Mutating a minibinder against a zebrafish UEV domain

A loop phenylalanine, large and aromatic, stands out at the site studied here on the UEV domain of ubiquitin-conjugating enzyme E2 variant 3 from Danio rerio.

Target sequence: DVNSEPVKKVLSKYKFRDVAVEELQKVYRVYPDMKIMAGTYTSSDSLQKDLLKLVGNIPVVYQGRSYNIPILLWLLDSFPFTPPICYLRPTSSMVIREGKHVDSKGRIHLPALHNWDHPKSSVNALLAEMIGKFEEEPPLGTKS

Starting minibinder, 63 residues with two helices: NMTPEELIEDMSRLSRAIKRQADYIEEAEFRGSSKEEIRRAEKLFDELADAYAEDRDELKRQQ

Structure prediction before any mutation:
Amino acid sequence: DVNSEPVKKVLSKYKFRDVAVEELQKVYRVYPDMKIMAGTYTSSDSLQKDLLKLVGNIPVVYQGRSYNIPILLWLLDSFPFTPPICYLRPTSSMVIREGKHVDSKGRIHLPALHNWDHPKSSVNALLAEMIGKFEEEPPLGTKS
Amino acid sequence: NMTPEELIEDMSRLSRAIKRQADYIEEAEFRGSSKEEIRRAEKLFDELADAYAEDRDELKRQQ
């Protein structure tokens, strides 16, 4: 929740915090189980930043069965003017199935992320595209 | 007066300008540009952010 003390502290560092909160409220309206949390993000340059992350599950239907796919979205300093960085969050019983939209480390790649254009782009539209692609090609499997 | 569609398009244009200006400031700081250059760049960034906020507030009033 945006009102927790760790989240409020990190949120105060965001240049566009009012716009970011509005975007997150729209996400909660559609995905009420998503949680906003503070965390430490490590960039490819090994630099660490305290950022917000959106953590939760998205519902995917594959071959008539419903699955909850755990995901994590890092919100960069200029969110929502920049896209989130999206990862799968497999449990200990899950394995990543690398594919068109998921690399071996679980990072998610989608056209919406590459063509990000706020406010025409939104997190809800991104999540809808993600669900659609994962229904075509599930990104996680079960460990035997 | 702009329609909701025109506001959204203007906000999209402003969003791209804001991102470009933020990148410029970051590069200028990295290269050690003068204090005056950085101050001017930050003023422009603030102006773009204000313009975006004005469009956002107007869009809300129309809804």
């Amino acid at each position: 929740d945006v009102n927790s003390e760790p989240v409020k502290k990190v949120l105060s560092k965001y240049k566009f915090r009012d716009v970011a909160v509005e975007e997150l409220q729209k996400v909660y309206r559609v995905y009420p189980d998503m949680k906003i949390m503070a965390g430490t993000y490590t960039s490819s340059d090994s630099l660490q930043k305290d950022l917000l992350k959106l953590v939760g599950n998205i519902p995917v239907v594959y071959q008539g069965r419903s699955y909850n796919i755990p995901i994590l979205l890092w919100l960069l300093d200029s969110f929502p003017f920049t896209p989130p960085i999206c990862y799968l969050r497999p449990t200990s019983s899950m394995v990543i199935r690398e594919g068109k939209h998921v690399d071996s480390k679980g990072r998610i790649h989608l056209p919406a992320l590459h063509n990000w254009d706020h406010p025409k782009s939104s997190v809800n539209a991104l999540l809808a595209e993600m669900i659609g692609k994962f229904e075509e090609e599930p990104p996680l499997g079960t460990k035997s | 007066n702009m329609t909701p569609e025109e506001l959204i398009e203007d906000m999209s244009r402003l969003s791209r300008a804001i991102k470009r200006q933020a990148d410029y400031i970051e590069e200028a700081e990295f290269r050690g540009s003068s204090k005056e250059e950085i101050r001017r760049a930050e003023k422009l960034f603030d102006e773009l952010a204000d313009a975006y906020a004005e469009d956002r507030d107007e869009l809300k009033r129309q809804q």

Every structure and every effect on binding described here comes from computation rather than experiment. Mutations are always in the binder, and each trial is compared with the parent sequence, the best design so far.

1. How does p.Asp23Tyr + p.Phe30Arg, in helix 1 of a starting design that cannot be placed reliably on the target, affect recognition? Predicted recognition improves, and this becomes the parent sequence. Binder Tyr23 rests against target Thr82, while Arg30 lies against target Asp45 in a salt bridge. Aromatic packing and charge pairing may both help settle the helix.

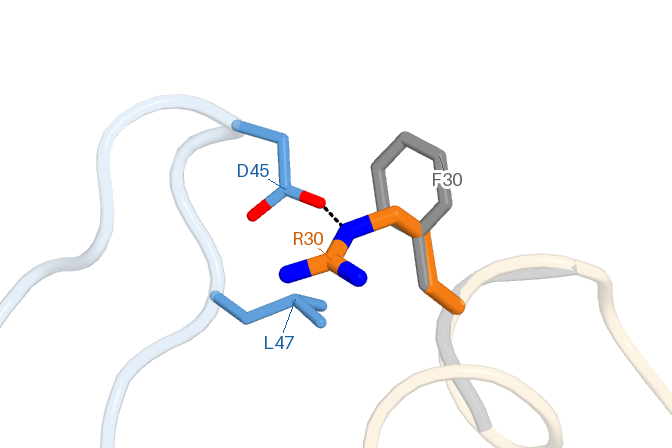
Close-up of p.Phe30Arg, with the old binder overlaid on the new pose, the old side chain gray, the new one orange, and target Asp45 and Leu47 blue. These views use one predicted model apiece and draw its polar contacts as dashes; the discussion ignores those that don't recur across predictions.

2. Which way does affinity move with p.Ala22Tyr + p.Asp46Glu, where Ala22 grazes target Ser78 and Thr82, and Asp46 pairs with target Lys15? Predicted affinity stays about level, so the parent sequence stands. Tyr22 packs against the alanine's neighbours and hydrogen-bonds to target Lys49, and Glu46 keeps the salt bridge. Packing lost at binder Arg30 and Phe45 may offset the gains.

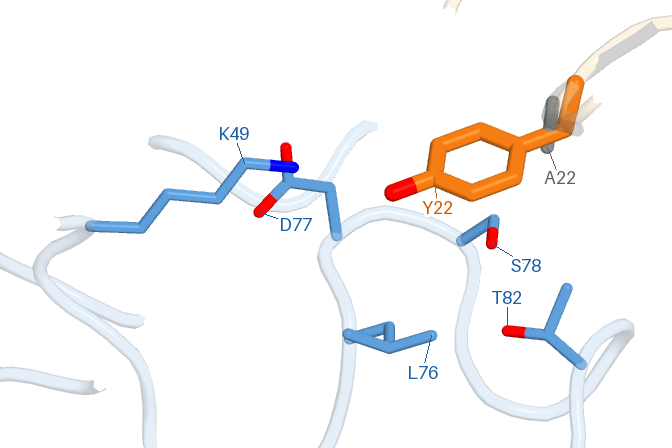
The p.Ala22Tyr mutation beside target Lys49, Ser78 and Thr82.

3. Is p.Asn1Met + p.Arg30Phe, replacing a free terminal residue and the partner of target Asp45, better, worse or the same for binding? About the same, by prediction, and it is not kept. Met1 stays free, and Phe30 lies against target Asp45 without pairing charges. That salt bridge therefore seems dispensable.

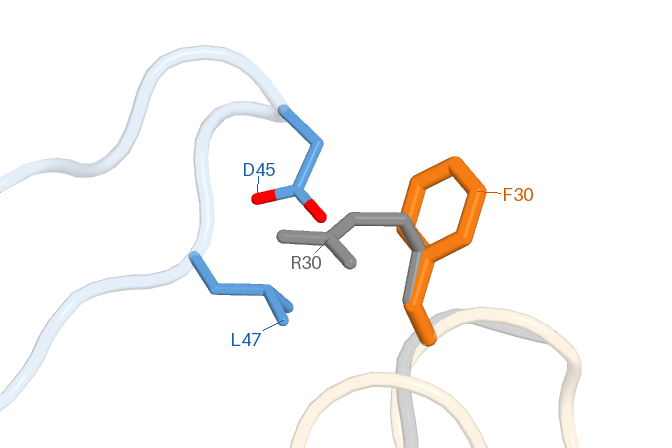
The p.Arg30Phe mutation beside target Asp45 and Leu47.

4. What happens to recognition with p.Ala28Leu + p.Ala49Gly, where Ala28 has no lasting target contact and Ala49, in helix 2, presses on target Phe16? Modelled recognition improves, and both mutations carry forward. Leu28 stays off the target, and Gly49 only brushes target Phe16. Removing the methyl group may give that ring room, though Leu28 could contribute by stabilising its helix.

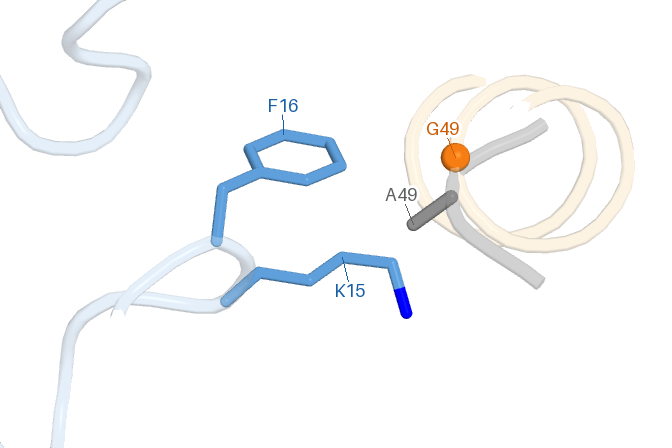
The p.Ala49Gly mutation beside target Lys15 and Phe16.

5. Binder Ile18 touches target Phe16 and Phe81, while binder Lys19 touches target Phe81 and Thr82 and hydrogen-bonds to the target's Trp116 backbone. Where does affinity go with p.Ile18Gln + p.Lys19Asn? Sharply downward in the prediction, and the pair is dropped. No reliable binding arrangement remains. Polar glutamine probably suits the aromatic patch poorly, and asparagine lacks lysine's reach.

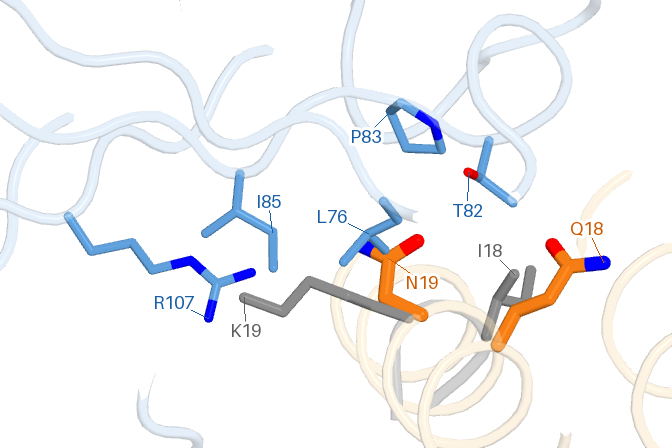
The p.Ile18Gln + p.Lys19Asn pair, with the parent overlaid on the new pose, near target Leu76, Thr82, Pro83, Ile85 and Arg107.

6. Binder Ser15 touches target Phe81 and hydrogen-bonds to the target's His118 backbone, while binder Phe45 covers target Lys15, Phe16 and Ser78. Is p.Ser15Ala + p.Phe45Tyr better, worse or the same? Computed binding is much the same, so the parent sequence stays. The binder shifts, but Ala15 still meets target Phe81, and Tyr45 meets target Lys15 and Phe16. Keeping one small and one aromatic side chain apparently suffices.

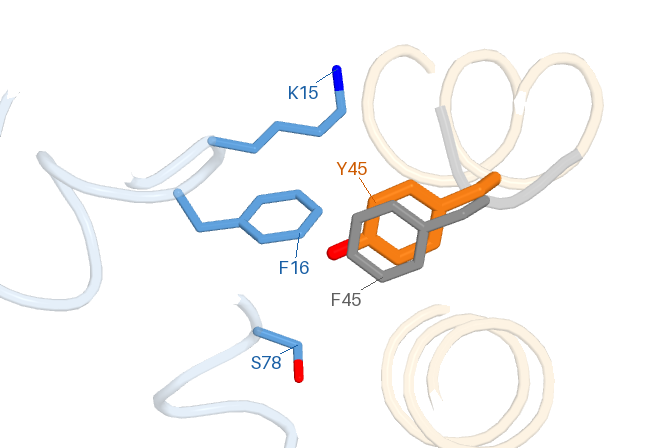
The p.Phe45Tyr mutation beside target Lys15, Phe16 and Ser78.

7. How does recognition respond to p.Ala22Tyr + p.Arg56His, where Ala22 skims target Ser78 and Thr82, and Arg56 forms a salt bridge with target Glu22? Predicted recognition suffers, and neither mutation is kept. Tyr22 packs more fully and hydrogen-bonds to target Asp77; His56 touches target Val19 and hydrogen-bonds to Glu22. Since Tyr22 is tolerated in trial 2, the lost salt bridge is the likelier cause, although binder Lys19 and Phe45 also lose packing.

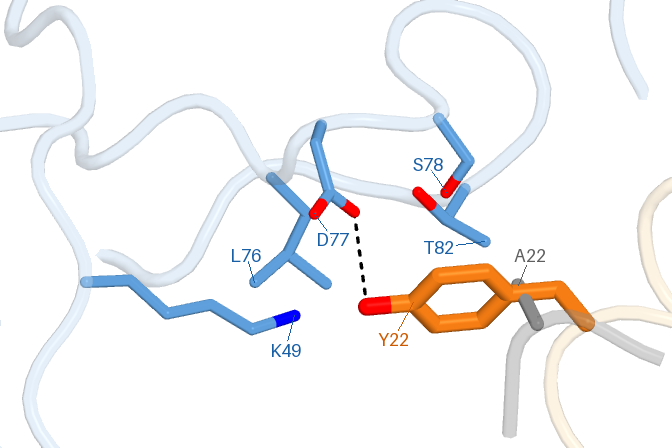
The p.Ala22Tyr mutation beside target Asp77, Ser78 and Thr82.

8. Which direction does affinity take with p.Ser15Phe + p.Phe45Asp, replacing the serine at target Phe81 and His118 and the ring over target Lys15, Phe16 and Ser78? Steeply downward, as computed, and the variant is discarded. The binder sits differently, with neither new residue holding the target. Bulk at position 15 and charge beside target Phe16 could each be responsible.

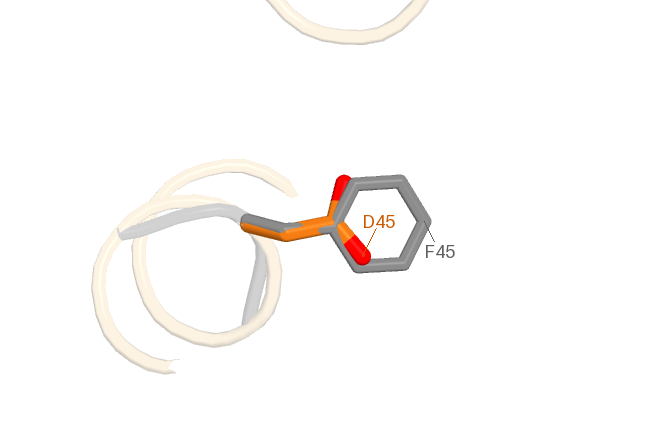
The p.Phe45Asp mutation, with the parent overlaid on the new pose.

9. Is p.Ser15Leu + p.Arg16Asn better, worse or the same, given that Ser15 contacts target Phe81 and His118, and Arg16 pairs with target Asp117? Worse for predicted binding, so the parent sequence remains. In a different pose, Leu15 meets target Val19 and Phe81, while Asn16 finds no steady partner. Leucine may be too large for the original fit, but the missing salt bridge could also matter.

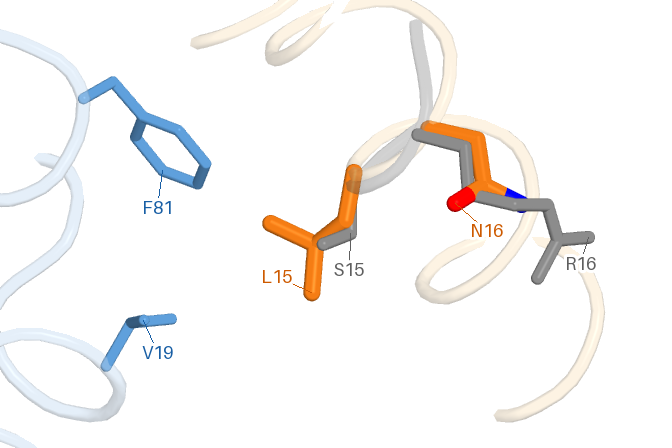
The p.Ser15Leu + p.Arg16Asn pair, with the parent overlaid on the new pose, near target Val19 and Phe81.

10. What does p.Phe45Leu + p.Gly49Ile do to recognition, when Phe45 covers target Lys15, Phe16 and Ser78, and Gly49 just reaches target Phe16? Modelled recognition suffers, and the pair is set aside. Leu45 retains only target Lys15, while Ile49 presses on target Phe16. Binder Lys19 and Tyr23 lose contacts, suggesting that repacking helix 2 displaces helix 1.

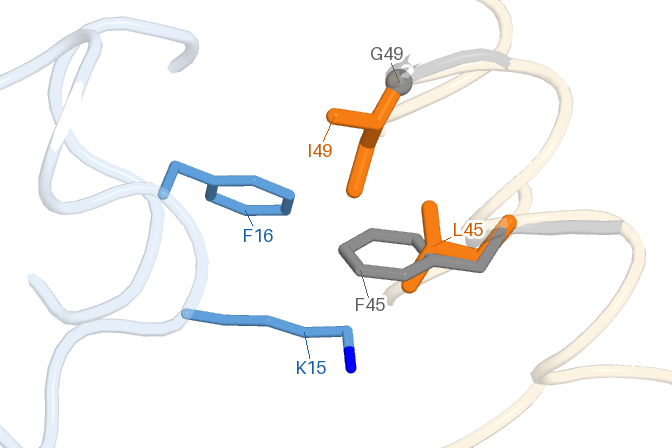
The p.Phe45Leu + p.Gly49Ile pair, with the parent overlaid on the new pose, near target Lys15 and Phe16.

11. Which way does affinity move with p.Asp46Gln + p.Arg56Ile, where Asp46 now grazes target Lys15 and Arg56 pairs with target Glu22? Downward, by prediction, leaving the parent sequence in place. Gln46 hydrogen-bonds to target Lys15, while Ile56 scarcely reaches target Val19. As in trial 7, losing the positive charge opposite target Glu22 is a plausible cause.

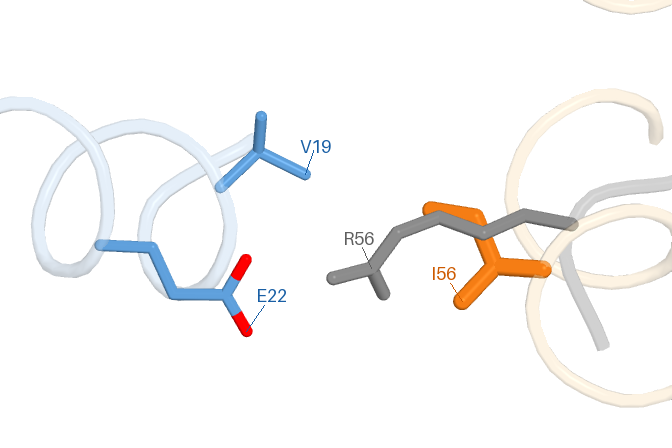
The p.Arg56Ile mutation beside target Val19 and Glu22.

12. Is p.Glu29Tyr + p.Tyr52Ser better, worse or the same, where Glu29 forms a salt bridge with target Lys49 and Tyr52 leans on target Phe81? Far worse for computed binding, and it is dropped. The binder can no longer be placed with confidence. Loss of the charge pair, the aromatic packing or both may explain this.

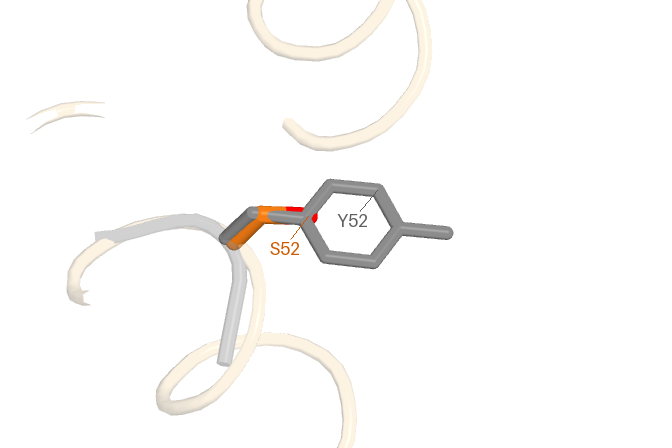
The p.Tyr52Ser mutation, with the parent overlaid on the new pose.

13. How does recognition fare with p.Ile8Arg + p.Glu29Lys, changing a residue without lasting target contact and the partner of target Lys49? Predicted recognition probably suffers, and the parent sequence stays. The binder adopts another pose, with neither new residue engaged. Binder Lys29 may be repelled by target Lys49.

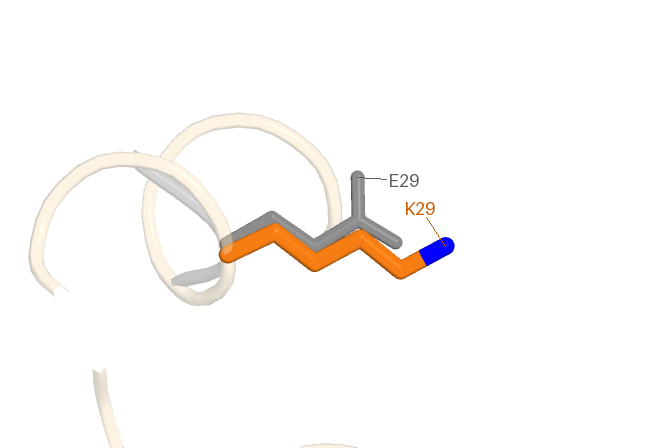
The p.Glu29Lys mutation, with the parent overlaid on the new pose.

14. Where does affinity go with p.Ser15Ala + p.Tyr23Glu, when Ser15 meets target Phe81 and His118, and Tyr23 meets target Thr82? Essentially nowhere in the model, and the pair is not kept. Ala15 still touches target Phe81, while Glu23 makes no lasting contact. Neither the serine's hydrogen bond nor the tyrosine's packing seems essential here, so the contacts leave the gain in trial 1 partly unexplained.

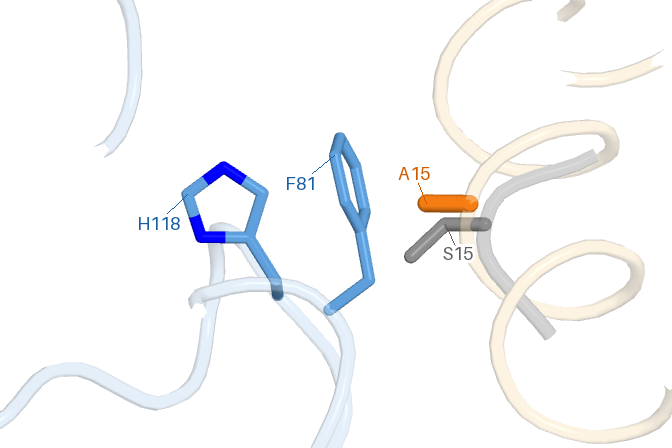
The p.Ser15Ala mutation beside target Phe81 and His118.

15. Is p.Tyr23Trp + p.Gly49Leu better, worse or the same, with Tyr23 against target Thr82 and Gly49 brushing target Phe16? Far worse for predicted binding, and it is discarded. Trp23 leaves the target, Leu49 contacts target Phe16 and Phe81, and binder Lys19 loses its hold on target Phe81 and Trp116. As in trial 10, bulk at position 49 may wedge helix 1 out of place, though tryptophan could share the blame.

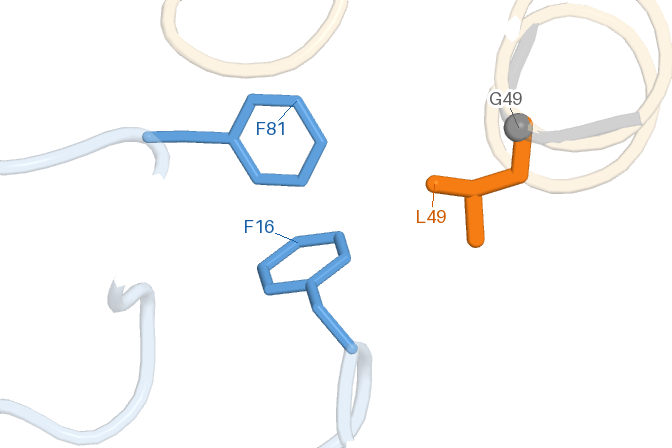
The p.Gly49Leu mutation, with the parent overlaid on the new pose, near target Phe16 and Phe81.

16. How does p.Ala53Tyr + p.Glu54Arg, at helix 2 positions with no steady target contact, affect recognition? Predicted recognition improves greatly, and both mutations are kept. Tyr53 packs against target Phe16 and Val19 and hydrogen-bonds to the target's Lys15 backbone, while binder Arg56 gains packing on target Val19. Arg54 stays unengaged, so the tyrosine is the likelier contributor, although it is not tested alone.

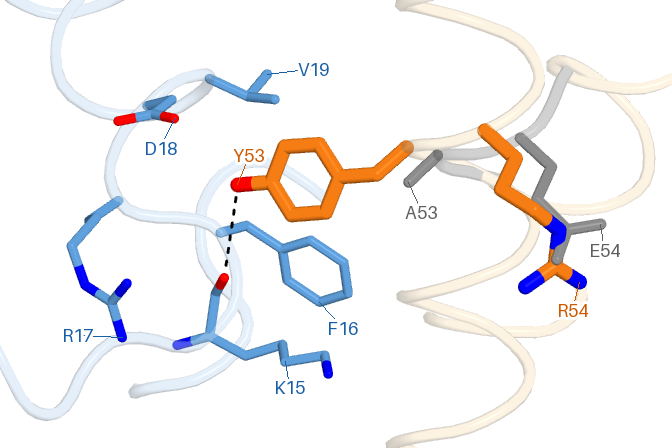
The p.Ala53Tyr + p.Glu54Arg pair beside target Lys15, Phe16, Arg17, Asp18 and Val19.

The best design overall comes from trial 16 and is predicted to bind far better than the start. It carries p.Asp23Tyr + p.Ala28Leu + p.Phe30Arg + p.Ala49Gly + p.Ala53Tyr + p.Glu54Arg.

Final sequence: NMTPEELIEDMSRLSRAIKRQAYYIEELERRGSSKEEIRRAEKLFDELGDAYYRDRDELKRQQ

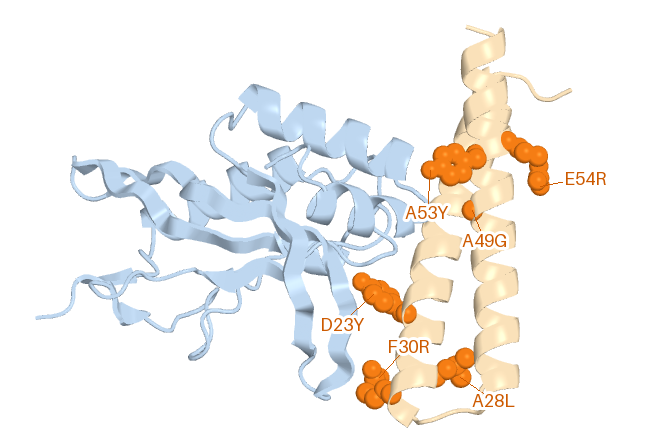
The final complex, with the target pale blue, the binder pale orange, and side chains that differ from the start as orange spheres.

The predictions favor a binder that surrounds target Phe16 and Phe81 with hydrophobic Ile18, the long chain of Lys19, and aromatic rings at positions 45, 52 and 53. They favor small residues alongside these: serine or alanine at binder position 15 and glycine at 49. Around that core they favor complementary charges, with binder Glu29 facing target Lys49 and binder Arg56 facing target Glu22; the final model also pairs binder Asp50 with target Lys15 and binder Lys60 with target Glu22. Binder positions 23 and 30 appear more tolerant. Because mutations come in pairs, these assignments are inferences, but the changes to avoid appear to be bulk at 15 or 49, polar amides at 18 and 19, loss of the rings at 45 or 52, and loss of the charge pairing at 29 or 56.